# Nanobody replacements against a Parvimonas acetyltransferase

The target, [ribosomal protein bS18]-alanine N-acetyltransferase from Parvimonas: MILYRYAENKDVFDILSLDNENFSNNFKEAFYLEYIKNQRVIVAEKEENVIGYVIFNQILDEAEIYKIVVLKELRKKQIAFKIIEFLLNELKKNNVKKIFLEVRKNNIPAINLYKKCGFINIREIVDYYNNPKENGIMMLKEVV

The starting nanobody: EVQLVESGGGLVQAGGSLRLSCVASGIDVSKTKLAWYRQPPGNERDWVATIGLVFTNYADSVKGRFTVSRDNAKNTLYLQMNSLEPEDTATYYCWDFLQEIWGQGTLVTVSS

The predicted pose of the binder on its target:
């Protein structure tokens, strides 16, 4: 059974571990703790372990998804879709009308996932990503 | 090679103002998410502000006093700090969220 919920401070190390299994820069922790405090992080939990998360922001009726991460071994099991679905329901309760995100141009599985969630491509950002260098695609979902 | 270089720190009296600069190379400031952090002496690095593609957001402790902005022509991120307090004393760092790199920092000292 997978539980989808807002993150708590106890989740911060699991979240940072998912980001990069080798957590060598703990200065990121302050960034994530502030977002957790403001209810800007949602986690997927299985058997008391965080297996995925989203970090986002909301200002007035607009929101931005900064990052979605799922444990590598579980990426093909619709966990990312369920995290987004939970977030979209929460943002709708909060009267959000527009939701933005960016994704690597060549990440076709993620782009297809976001399209299933109602996002559309609105802008290409040349050389937005590095390592490797790659264009980004900005996508938008309008909440009806 | 991506590089962030902070400047503009110094000694200032309580109630004063400073503007910090973060000059970027190897990235386009207008197209990326950047943040300011600060590290008070003997303490951990704390988040100050983020400027993204859509939103700008501030830590509660600096709201109304600090403003982050971009100068795209100079490829530079600014932090305008007003109404400075001794508790604002820290080394201030620029952070690129996507590249996950820090600048070297610039020291701000606010005296009573």
């Amino acid at each position: 059974m997978i539980l989808y919920r807002y993150a708590e401070n106890k989740d911060v190390f699991d979240i940072l571990s998912l980001d990069n299994e080798n957590f060598s820069n703990n200065f990121k922790e302050a960034f994530y703790l502030e977002y957790i405090k403001n209810q800007r992080v949602i986690v997927a939990e299985k058997e008391e372990n965080v297996i995925g998360y989203v970090i986002f922001n909301q200002i007035l009726d607009e929101a931005e998804i900064y990052k979605i991460v799922v444990l590598k071994e579980l990426r093909k099991k619709q966990i990312a879709f369920k995290i987004i679905e939970f977030l979209l329901n929460e943002l709708k309760k909060n009267n959000v009308k527009k939701i933005f995100l960016e994704v690597r141009k060549n990440n076709i599985p993620a782009i297809n996932l976001y399209k299933k969630c109602g996002f559309i491509n609105i802008r290409e950002i040349v050389d937005y990503y590095n390592n490797p260098k790659e264009n980004g695609i900005m996508m938008l979902k309008e909440v009806v | 090679e991506v590089q962030l270089v902070e400047s503009g720190g110094g000694l200032v009296q309580a109630g004063g103002s400073l503007r910090l600069s973060c000059v970027a190379s190897g990235i386009d400031v207008s197209k990326t998410k950047l943040a300011w952090y600060r590290q008070p002496p003997g303490n951990e690095r704390d988040w100050v502000a983020t400027i993204g593609l859509v939103f700008t957001n501030y830590a509660d402790s600096v709201k109304g006093r600090f403003t982050v902005s971009r100068d795209n022509a100079k490829n530079t991120l600014y932090l305008q700090m007003n109404s400075l307090e001794p508790e604002d004393t820290a080394t201030y760092y620029c952070w690129d969220f996507l590249q996950e790199i820090w600048g070297q920092g610039t020291l701000v000292t606010v005296s009573s």

The target site offered aromatic residues (Phe27, Phe31, Tyr66, Tyr128, Tyr129), strands carrying Glu62, Glu64, Glu102 and Arg123, and loop asparagines. Numbering is sequential along each chain, not by an antibody scheme. All structures and binding effects were computed, not measured, and may be mistaken.

1. Thr32Ile, Thr50Val, Leu53Pro and Glu100Arg were together strongly disfavored by the calculation. Binder Leu53 had touched target Glu102, Tyr128 and Met138, and binder Glu100 had paired with target Lys28 and Lys67. Arginine might repel those lysines, but the variant could not be placed reliably.

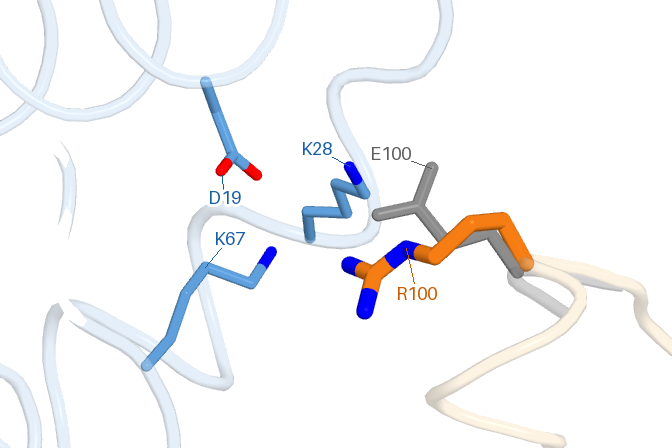
Glu100Arg laid onto the earlier pose, with the old side chain gray, the new orange, and target Asp19, Lys28 and Lys67 blue. Dashes in these pictures mark polar contacts in a single prediction; a bond that most other predictions lack is treated as absent in the text.

2. With Gly26Ser and Leu98Ser, computed binding fell far below the starting design's. No dependable pose emerged. Binder Gly26 had only grazed the target, whereas Leu98 had rested against target Tyr128 and Tyr129, rings that a small polar serine probably covers poorly.

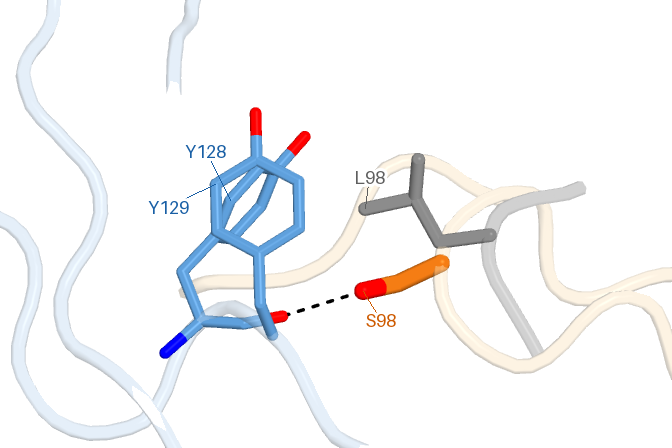
Leu98Ser beside target Tyr128 and Tyr129.

3. Asn57Asp and Leu98Val came out ahead in the prediction, becoming the best design so far. Valine kept nonpolar contact with target Tyr128 and Tyr129, while binder position 57, previously hardly engaged, reached target Ile59. Either replacement could explain the gain.

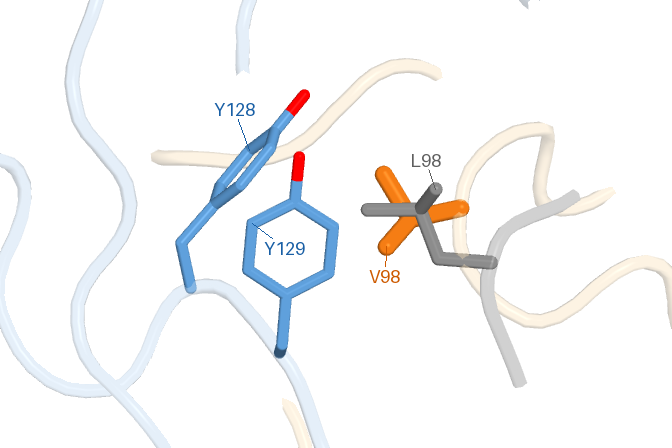
Leu98Val beside target Tyr128 and Tyr129.

4. Gly26Asn, Leu53Met, Phe55Trp and Asp57Lys were expected to give a much weaker binder. The lysine gained a salt bridge to target Glu62, but binder position 26 lost its backbone hydrogen bond to target Asn130. Tryptophan, perhaps too bulky, only skimmed the strands where phenylalanine had nestled.

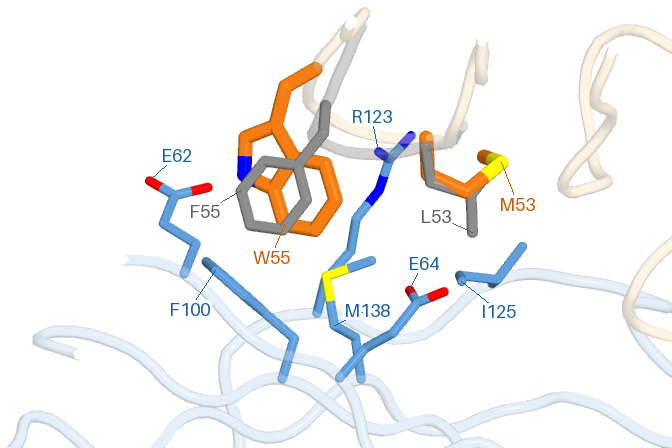
Phe55Trp and Leu53Met, the old binder laid onto the new pose, with target Glu62, Glu64, Phe100, Arg123, Ile125 and Met138.

5. Val54Pro and Val98Thr came out far behind in the prediction. Proline still met target Phe100, and threonine added a hydrogen bond to target Tyr128. However, binder Leu53 left target Glu102 and Tyr128, and binder Trp102 lost its bond to target Phe27's backbone, which may have outweighed that addition.

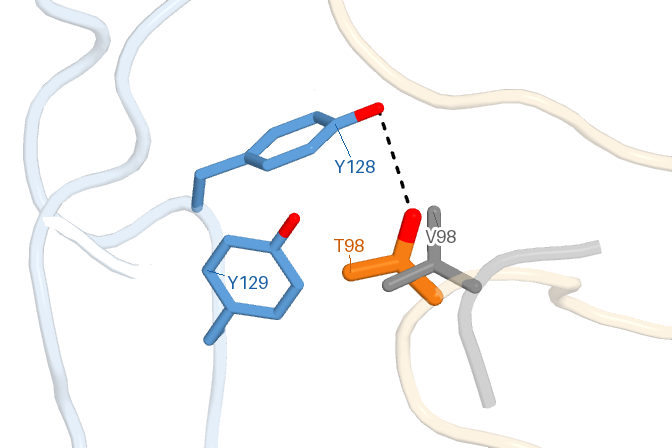
Val98Thr beside target Tyr128 and Tyr129.

6. Leu53Phe and Glu100Tyr lowered computed binding. Phenylalanine added contact with target Ile125, while tyrosine traded salt bridges to target Lys28 and Lys67 for contacts with target Phe23 and Asn25. The binder also moved, obscuring the cause.

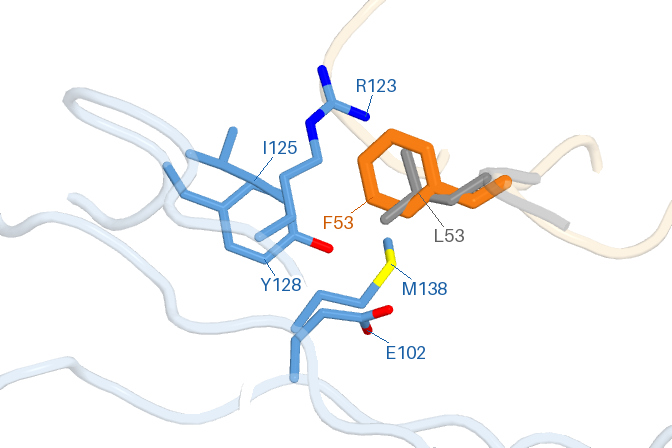
Leu53Phe among target Glu102, Arg123, Ile125, Tyr128 and Met138.

7. Val54Pro, Phe55Leu, Trp95His and Gln99Asn were favored by the calculation and carried forward. In a shifted pose, leucine kept phenylalanine's partners and added target Asn57, Gln58 and a backbone hydrogen bond to target Glu64, suggesting that the smaller side chain fitted better. Asparagine bonded to the target backbone at Tyr128 and Asn130. Histidine gave up target Phe31, which binder Trp47 picked up. Proline, still against target Phe100, had also featured in trial 5, so its own effect remained unclear.

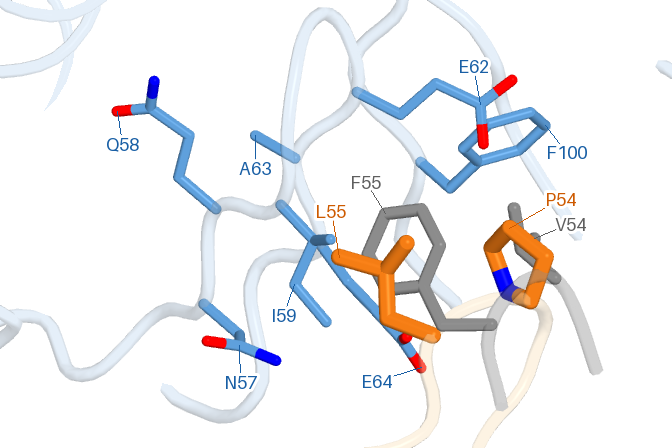
Phe55Leu and Val54Pro with target Asn57, Gln58, Ile59, Glu62, Ala63, Glu64 and Phe100.

8. After Lys31Asp and Phe97Met, computed binding went up, and both were kept. Aspartate retained contact with target Ile125 and formed a salt bridge with target Arg123, plausibly a better charge match than lysine. Methionine stayed against target Phe27 and Phe31 but lost Tyr66.

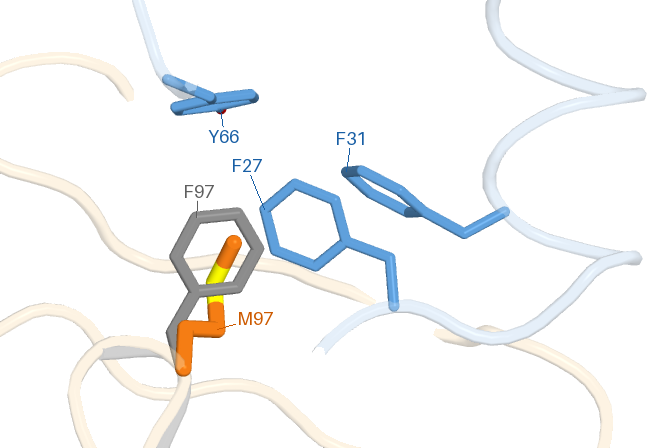
Phe97Met beside target Phe27, Phe31 and Tyr66.

9. Val29Ile, Asp31Lys, Val98Leu and Asn99Gln were heavily disfavored by the calculation, which found no trustworthy pose. Three replacements restored starting residues. Returning a positive charge near target Arg123 may have hurt, as may disturbing binder Asn99's bonds to the target backbone.

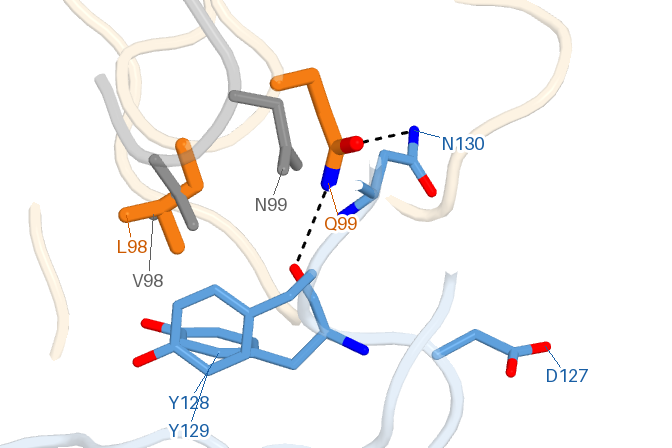
Asn99Gln and Val98Leu with target Asp127, Tyr128, Tyr129 and Asn130.

10. Asn99Asp and Glu100Gly were expected to make a stronger binder, which became the best design so far. Aspartate hydrogen-bonded to target Asn130 and the backbone of Asn130 and Asn131. Glycine largely surrendered glutamate's contacts with target Asn25 and Asn26, but binder His95 bonded to the latter's backbone and binder Met97 reached target Tyr66. Added flexibility may have let the loop settle.

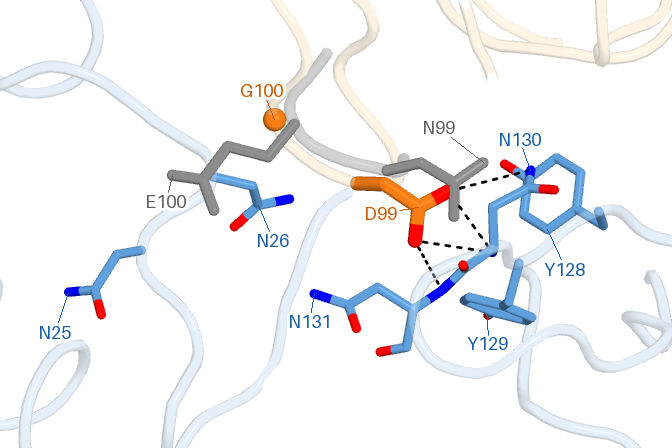
Asn99Asp and Glu100Gly with target Asn25, Asn26 and Tyr128 through Asn131.

11. Asp31Ser and Lys33Thr sent computed binding sharply down. Binder position 31 lost its salt bridge to target Arg123, and position 33 lost those to target Glu64 and Glu102. Short neutral side chains apparently could not replace these charge pairs.

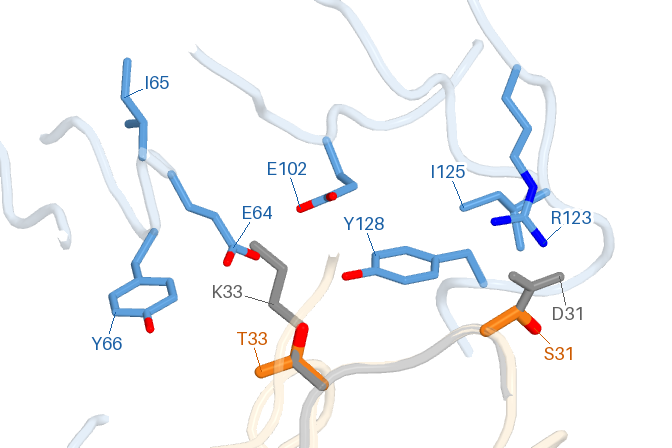
Lys33Thr and Asp31Ser with target Glu64, Tyr66, Glu102, Arg123, Ile125 and Tyr128.

12. Leu55Lys, Asp57Asn, Met97Ser and Asp99His fell well behind in the prediction, with no reliable placement. Binder Leu55 and Met97 had supplied nonpolar packing, and Asp57 and Asp99 hydrogen bonds, so several attachments probably suffered at once.

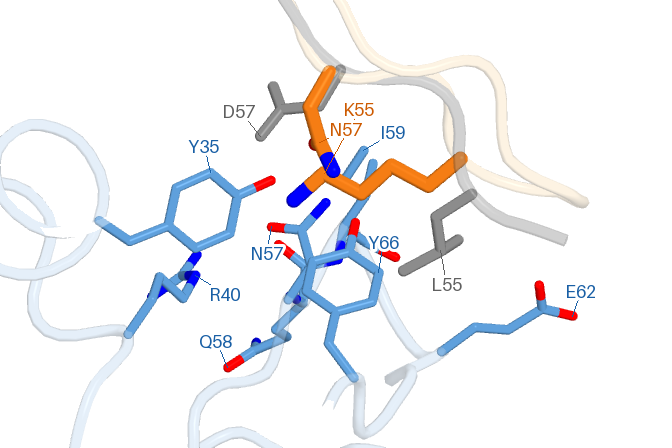
Leu55Lys and Asp57Asn laid onto the earlier pose, with target Tyr35, Asn57, Gln58, Ile59 and Glu62.

13. Asp31Gly and Thr32Leu were strongly disfavored by the calculation. Glycine lost target Arg123 and Ile125, and leucine found no lasting partner where threonine had brushed target Tyr128. Binder Met97 and Asp99 also shed hydrogen bonds. This again suggested a role for the aspartate at 31, though it was never changed alone.

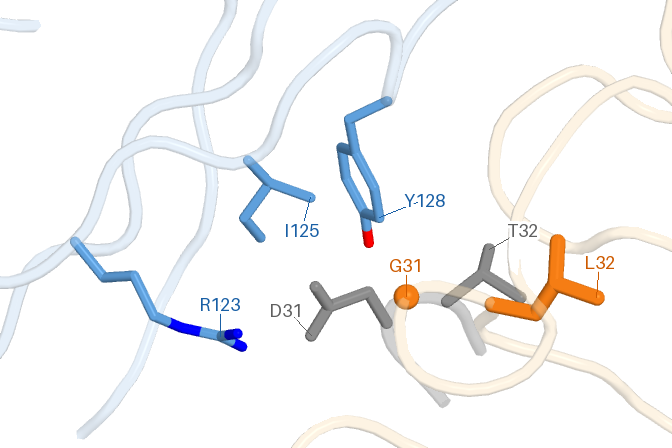
Asp31Gly and Thr32Leu with target Arg123, Ile125 and Tyr128.

14. Lys33Arg, Asp57Leu, His95Trp and Gly100Glu were expected to yield a far weaker binder. Arginine kept the salt bridges to target Glu64 and Glu102 but not lysine's packing against target Tyr66, and leucine lost hydrogen bonds to target Tyr35 and Asn57. Tryptophan regained target Phe31 and glutamate the target lysines, yet the binder shifted and its Tyr37 and Trp47 lost contacts. Salt bridges alone seemed insufficient.

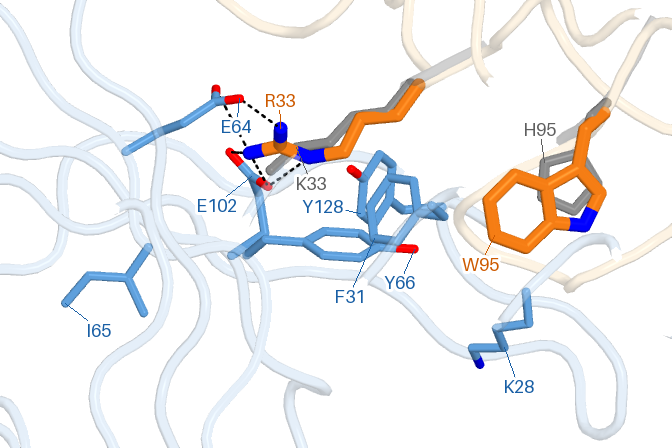
Lys33Arg and His95Trp with target Lys28, Phe31, Glu64, Tyr66 and Glu102.

15. With Leu55Phe and Met97Leu, computed binding dropped steeply. Phenylalanine lost target Asn57, Gln58 and the backbone bond to target Glu64, mirroring trial 7. Leucine at 97 kept target Phe27 but missed Phe31 and Tyr66, perhaps lacking methionine's reach.

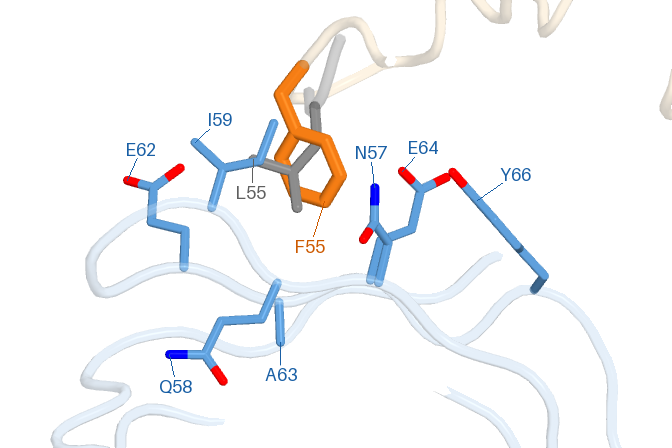
Leu55Phe with target Asn57, Gln58, Ile59, Glu62, Ala63, Glu64 and Tyr66.

The best design overall came from trial 10 and was predicted to bind far better than the start: EVQLVESGGGLVQAGGSLRLSCVASGIDVSDTKLAWYRQPPGNERDWVATIGLPLTDYADSVKGRFTVSRDNAKNTLYLQMNSLEPEDTATYYCHDMVDGIWGQGTLVTVSS

It carried Lys31Asp, Val54Pro, Phe55Leu, Asn57Asp, Trp95His, Phe97Met, Leu98Val, Gln99Asp and Glu100Gly.

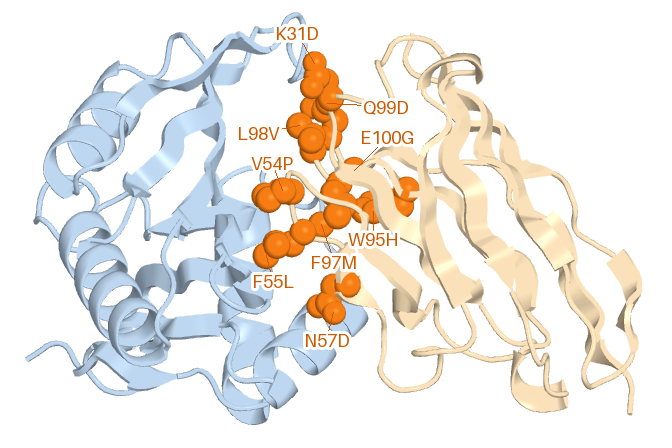
The final complex, target pale blue and binder pale orange, with side chains that differ from the start as orange spheres.

Because replacements always came in groups, preferences at single positions remained inferences. The predictions favored matched charges, with binder Asp31 facing target Arg123 and binder Lys33 facing target Glu64 and Glu102. They favored moderately sized nonpolar binder residues: Leu53 against target Tyr128 and Met138, Leu55 along the strands, and Met97 and Val98 against aromatic rings. Short hydrogen-bonding aspartates suited binder positions 57 and 99, alongside His95 and Gly100. They disfavored designs that removed the matched charges, put aromatic bulk at binder 53 or 55, or placed small polar residues at 97 or 98.